Student: A glycine, the residue with no side chain, sits amid valines and leucines on a helix of our target, Nodulation protein W from Methylococcales.

The target sequence is: MYFYETLPMATLVMGRSDTLCDMSTQPCIFIVDDDSAVRDGLGLVIENAGLAYQAFESAEHFLHTYCPGNPSCLLLDLNMPGMSGLELQAELLRRNIQLSIIFITAAGDVTMKARALKAGAVDFLTKPVPSRLLIERIQAVLQQQALGHRQGDASSP

The starting minibinder, 66 residues long, is: SLKDEIIQVVIDFLGDEAPKYLPEIESVVGKIYSIPGAKKQVKALLQFVDKDQAVKNLELFAKRNN

Structure prediction before any mutation:
């Protein structure tokens, strides 16, 4: 039995990544957006919800750095210089990387939404996205991954 | 002034709830207005917060950057 005084946070009493799926798992939320203010704002909201995150200024940087492993969710901007959000989605598919993608964008383009969802994005959100909604959608993705079943479900209820 | 501009951004976001938070808005914006790009960062942050959490998130932003 561990003393609370010796632990940094009470939520870490029984949590580790592999052996702790039934205790505490630290999923990582990825943010890819060329706007530093958006990355910072999303990061603050995600951190305030108790979730870990990593932010990337470009799709190219994400691809060079990303390592598959822990439960994860990618928050992806649509319009970026260089490789766009849809191009990153396509590249992940080409590499056979199964990463749950939520698009977050200022543009409410219905055509782009349909393309993103058909290609396997789990959600497509147009700003503004209040924190309660955003965290709910992220948690739904992570819960689905915890059940070990992602195939055939392109969008999260 | 830039400080006043940022205060107005927060007031506009909060709408009818703004009077409830006016002292807190002035206080928190006083901590952040001199941060480079603060107005853009506040605008972006407010895209992702609920109104009842706006001041709290602005305080967290201030703490992270000071």

How do they meet?

Tutor: Every structure and outcome here is computed, and none is measured. That glycine is target G41, and the binder's third helix lies across it. Binder A44, L45 and F48 cover the surrounding hydrophobic patch, while binder Q47 and F48 form backbone hydrogen bonds with target V129 and S131. At the edges, binder K40, D50 and R64 pair with target D35, R132 and E47, respectively. Each variant is compared with the reference, the best design so far.

Student: What does Y33V do in the binder's second helix?

Tutor: Computed binding goes up, and this variant becomes the reference. Neither tyrosine nor valine keeps in touch with the target. Binder R64 gains a hydrogen bond to target Y53, so the effect may be indirect, but local contacts don't explain it.

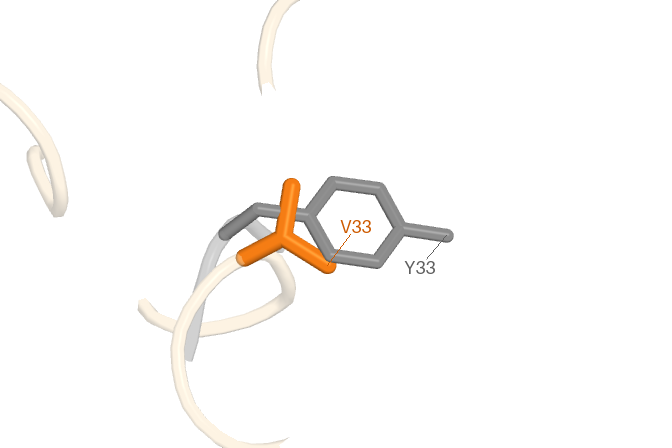
Binder Y33V, with the old side chain gray and the new one orange; target residues, blue in close-ups, are too distant to appear here. These views use one predicted model apiece and draw its polar contacts as dashes; a bond that most other predictions lack is treated as absent in the text.

Student: What about Q41N together with V49S?

Tutor: The pair is predicted to stabilize the complex, and both changes carry forward. In helix 3, binder Q41 only grazes target A37 and D40, whereas the shorter asparagine settles against A37. Binder loop position 49 stays marginal to the interface, and binder N57 gains contact with target L44. Neither change can be credited alone.

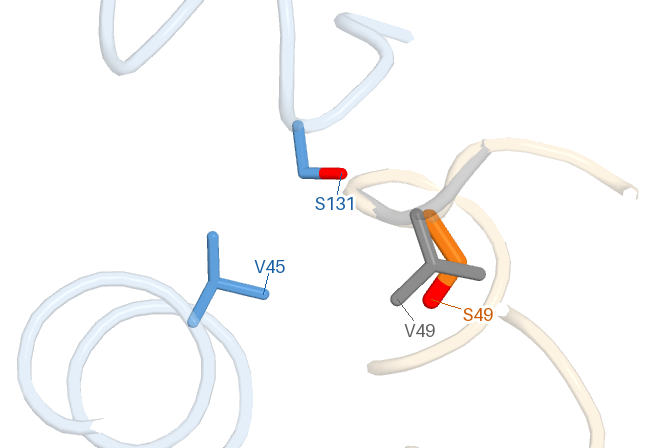
Binder V49S, with target V45 and S131.

Student: And F61L, in helix 4?

Tutor: Computed binding is about level, so the reference keeps F61. Either side chain merely brushes target L44, which suggests the ring contributes little in this setting.

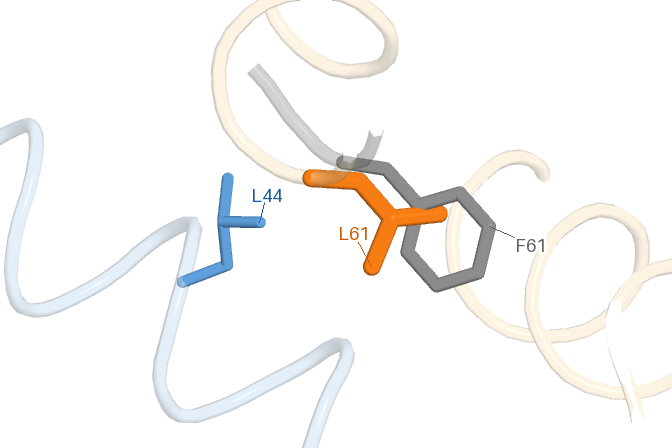
Binder F61L beside target L44.

Student: How does Q47F in helix 3 fare?

Tutor: It is predicted to bind far more weakly. Binder Q47 lies along target K127 and P128, with its backbone bonded to target V129. The variant has no reliable placement on the target. Perhaps a rigid ring cannot follow that loop as the flexible, polar glutamine does.

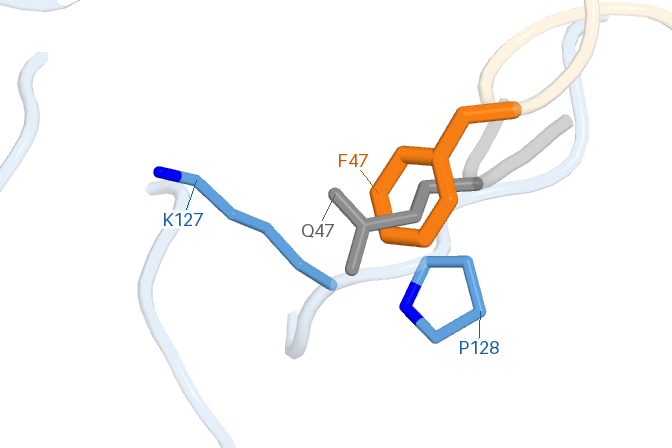
Binder Q47F, with target K127 and P128.

Student: What happens with A44E, on the same helix?

Tutor: There is little change in computed binding, and alanine stays. Glutamate preserves the contacts with target A37 and V38 and adds a salt bridge to target K127, but it also approaches the negative target D35. Attraction and repulsion may cancel.

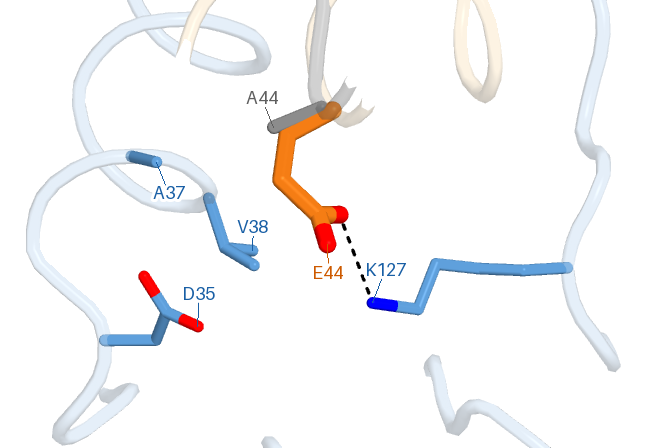
Binder A44E among target D35, A37, V38 and K127.

Student: And next door, L45V?

Tutor: Computed binding goes down sharply. Binder L45 rests on target G41 and L44, while valine makes no lasting contact. Binder A44 also loses target V38, and binder L60 loses target N48. A glycine leaves a hollow on a helix surface, and leucine probably has the reach to fill it where valine falls short.

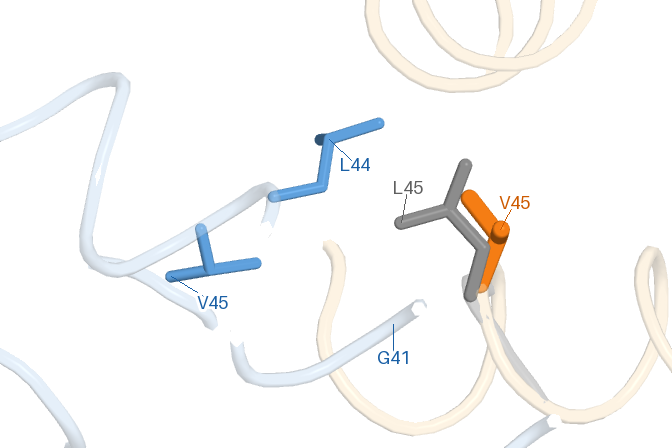
Binder L45V opposite target G41, L44 and V45.

Student: What does A44G do?

Tutor: It is expected to hurt a great deal. The alanine methyl sits against target A37 and V38, but glycine only skims target A37 and G41. Binder N41 and Q47 also lose their packing against target A37 and K127, respectively. Removing the methyl likely costs both surface contact and helix stability.

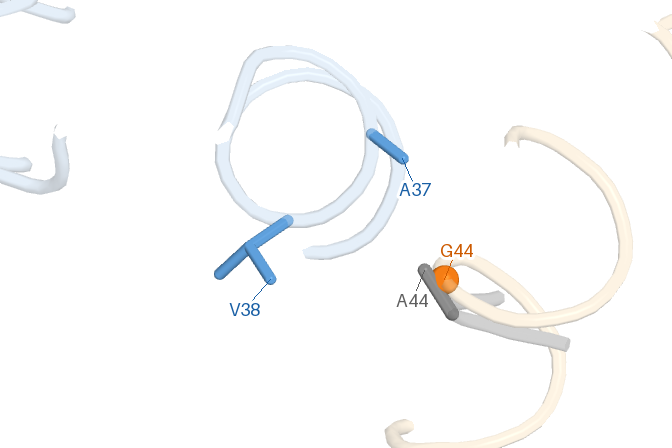
Binder A44G, with target A37 and V38.

Student: How about F48W, also in helix 3?

Tutor: That is predicted to destabilize the complex severely. In the reference, binder F48 nestles among target V38, L42, I104 and K127, with its backbone bonded to target S131. With tryptophan, no dependable arrangement emerges. The larger ring system may not fit this mostly hydrophobic pocket.

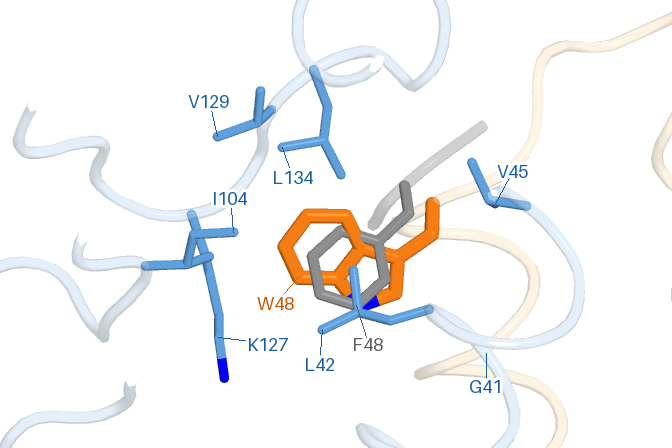
Binder F48W, with target residues including L42, I104 and K127.

Student: And R64K in helix 4?

Tutor: It is predicted to bind about as tightly, so arginine remains. Lysine gives up the contact with target L44 but retains the salt bridge to target E47, suggesting that the charge matters more than that packing.

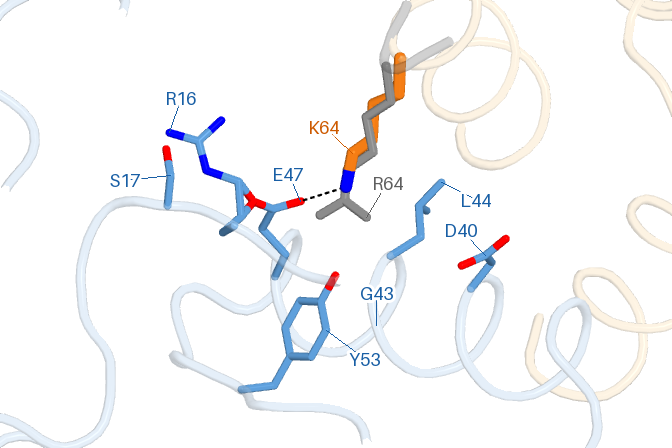
Binder R64K, with nearby target residues including L44, E47 and Y53.

Student: What if A44S and F48S come together?

Tutor: Computed binding goes down steeply, and the binder's position becomes uncertain. Small polar serines replace both the methyl facing target A37 and V38 and the ring in the target pocket. An emptied pocket is a plausible cause, but this variant cannot separate the changes.

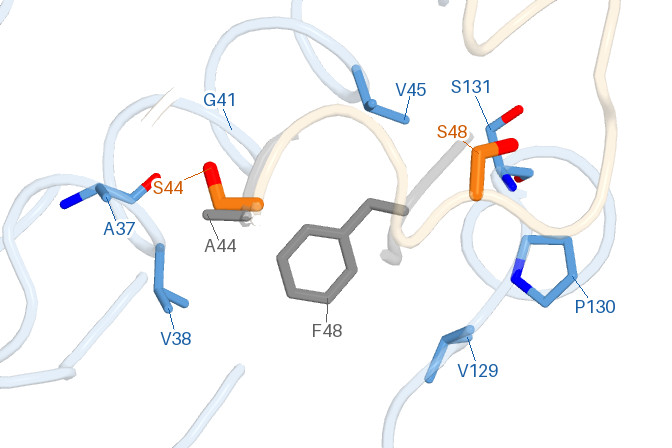
Binder A44S and F48S laid onto the earlier design's pose, with target residues including A37, V38 and S131.

Student: What does R64Q give?

Tutor: This variant is predicted to bind more weakly. Neutral glutamine offers target E47 a hydrogen bond in place of a salt bridge, and it loses target L44. Since lysine loses that packing too without penalty, the missing charge is the likelier explanation.

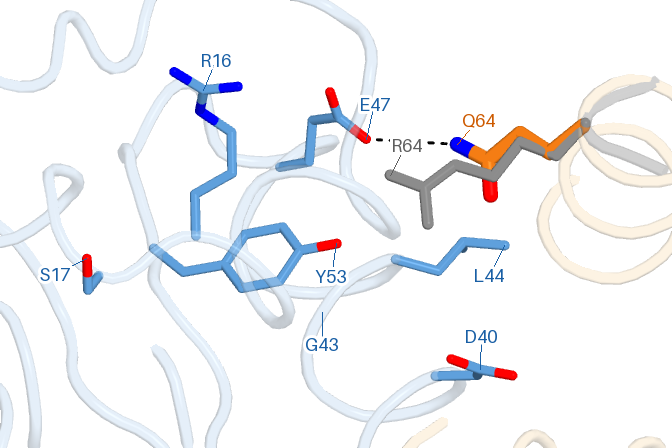
Binder R64Q, with target L44, E47, Y53 and their neighbors.

Student: And A44P?

Tutor: It is expected to hurt badly. Alanine's fit against target A37 and V38 gives way to a complex that cannot be modelled with confidence. Proline lacks the backbone hydrogen a helix needs, so it probably distorts helix 3.

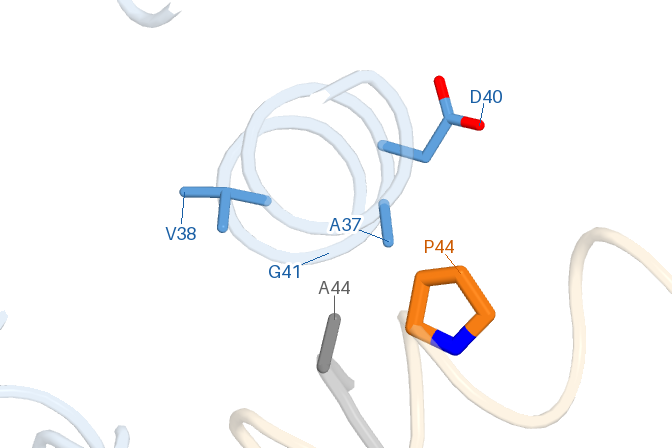
Binder A44P near target A37, V38, D40 and G41.

Student: How do K40Q in helix 3 and D52E in helix 4 do together?

Tutor: They are predicted to destabilize the complex. Binder K40 pairs with target D35 and leans on A37, while glutamine keeps only a faint touch of A37. Binder D52 pairs with target R132 in the reference, but glutamate does not, despite its identical charge, and binder D50 loses its bridge to R132 as well. Either change could be responsible.

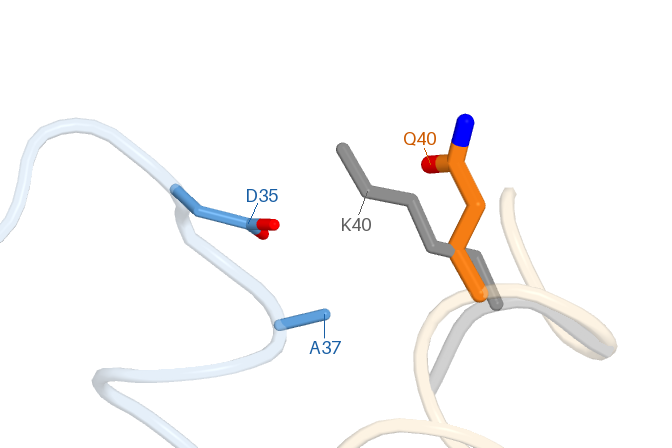
Binder K40Q, with target D35 and A37.

Student: What about K40W alone?

Tutor: Computed binding goes down. Tryptophan cannot form the salt bridge to target D35 and scarcely reaches target A37, and binder L45 slips off target L44. Bulk seems a poor substitute for positive charge at this acidic edge.

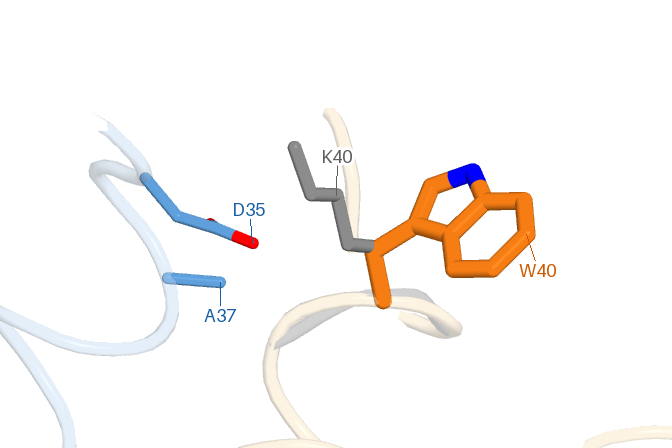
Binder K40W beside target D35 and A37.

Student: And F48V with D52W?

Tutor: The variant is predicted to bind much more weakly, with no trustworthy bound structure. Valine may be too short to reach target L42 and I104 as phenylalanine does, and tryptophan lacks the charge that pairs with target R132. Their shares of the loss are unknown.

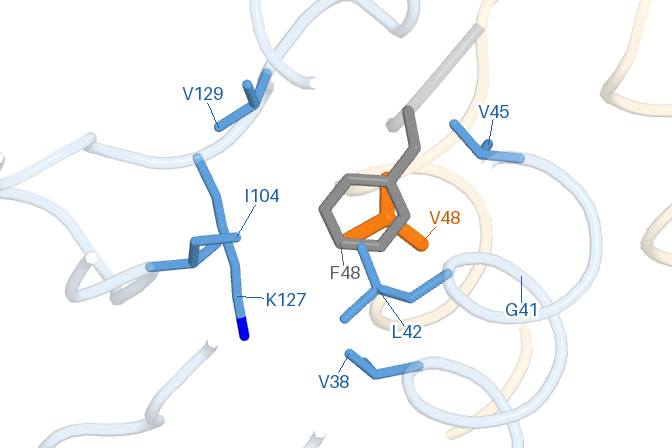
Binder F48V, with target residues including V38, L42 and I104.

Student: What comes of F48Y with Q53R?

Tutor: Computed binding goes far down, and the binder finds no convincing placement. Tyrosine may push a hydroxyl into the nonpolar space by target L42 and I104. In helix 4, binder Q53 lightly touches target R132, so an arginine there could be repelled. Both are inferences, since the changes come together.

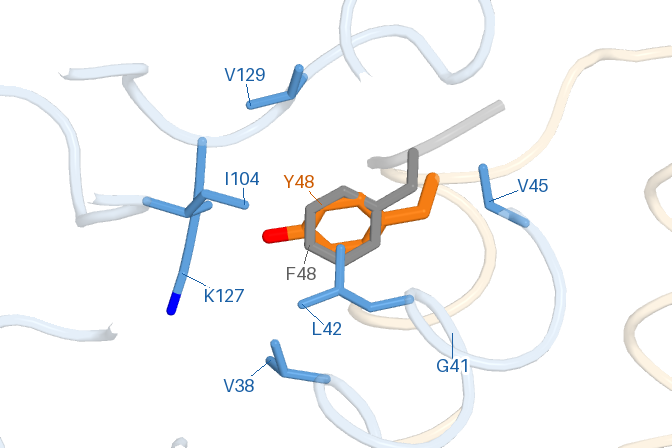
Binder F48Y, with target V38, L42, I104 and surrounding residues.

Student: How about D52G with R64M?

Tutor: Together they are predicted to destabilize the complex greatly, leaving its geometry unresolved. They remove the charges that pair with target R132 and E47, and glycine may also loosen helix 4. Neither effect is isolated.

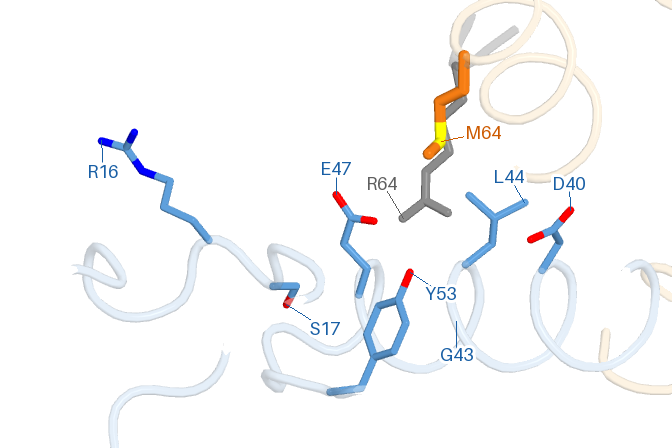
Binder R64M, with target residues including L44, E47 and Y53.

Student: And A44I?

Tutor: It is predicted to bind far more weakly. Isoleucine still meets target A37 and V38, so the contacts don't explain the loss. Size alone is unlikely to, because glutamate is tolerated. Branching next to the backbone may sit poorly in this closely packed helix.

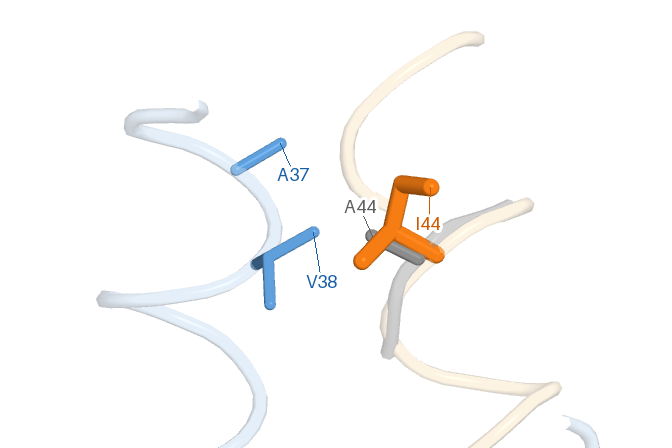
Binder A44I against target A37 and V38.

Student: What does N57F do in helix 4?

Tutor: It is expected to help, and the variant becomes the reference. Asparagine touches target L44, whereas phenylalanine spreads over target V45, N48 and S131. Binder D50 and Q53 gain hydrogen bonds to target S131, and binder F61 settles onto target L44 as binder L60 leaves it. The ring plausibly covers more nonpolar surface and seats helix 4 better.

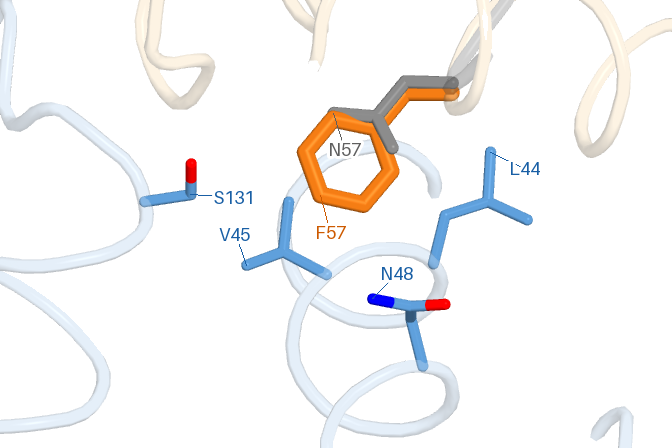
Binder N57F, with target L44, V45, N48 and S131.

Student: Which design is best overall?

Tutor: The one carrying Y33V, Q41N, V49S and N57F. It is predicted to bind far more tightly than the start, and its interface is modelled with confidence.

Its sequence is: SLKDEIIQVVIDFLGDEAPKYLPEIESVVGKIVSIPGAKKNVKALLQFSDKDQAVKFLELFAKRNN

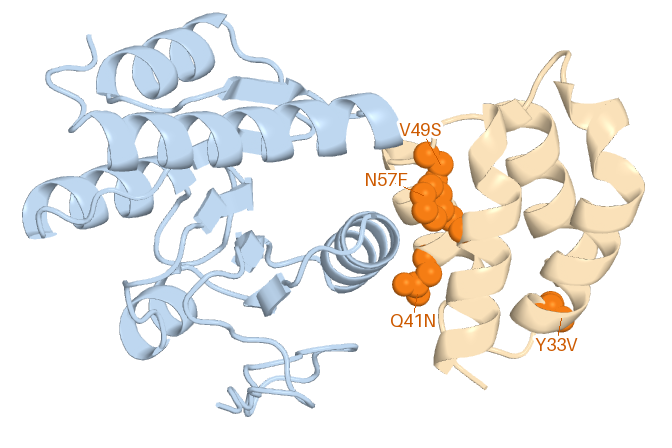
The whole final complex, with the target pale blue, the binder pale orange and the side chains that differ from the start as orange spheres.

Student: So what does this target want from a binder?

Tutor: The predictions favor a closely fitted helix over its hydrophobic patch. That means binder L45 reaching target G41 and L44, and binder F48 in the pocket by target V38 and L42. Every variant replacing F48 fares much worse, though only tryptophan is tried alone. Binder position 44 suits a helix-friendly residue, with alanine sufficient and glutamate tolerated. Binder Q47 follows the target loop, and the backbones of binder Q47 and F48 bond to target V129 and S131.

Around that core, the predictions favor complementary charges: binder K40 for target D35, and binder D50 and D52 for target R132. Arginine or lysine is preferred at binder position 64, although in the final model the arginine meets target L44 and Y53 without the bridge to E47. An aromatic ring at binder position 57 extends the packing to target V45 and N48.

They argue against glycine, proline or isoleucine at binder position 44, a shorter side chain at 45, phenylalanine at 47, a bulkier ring at 48, and removing the charges around the rim.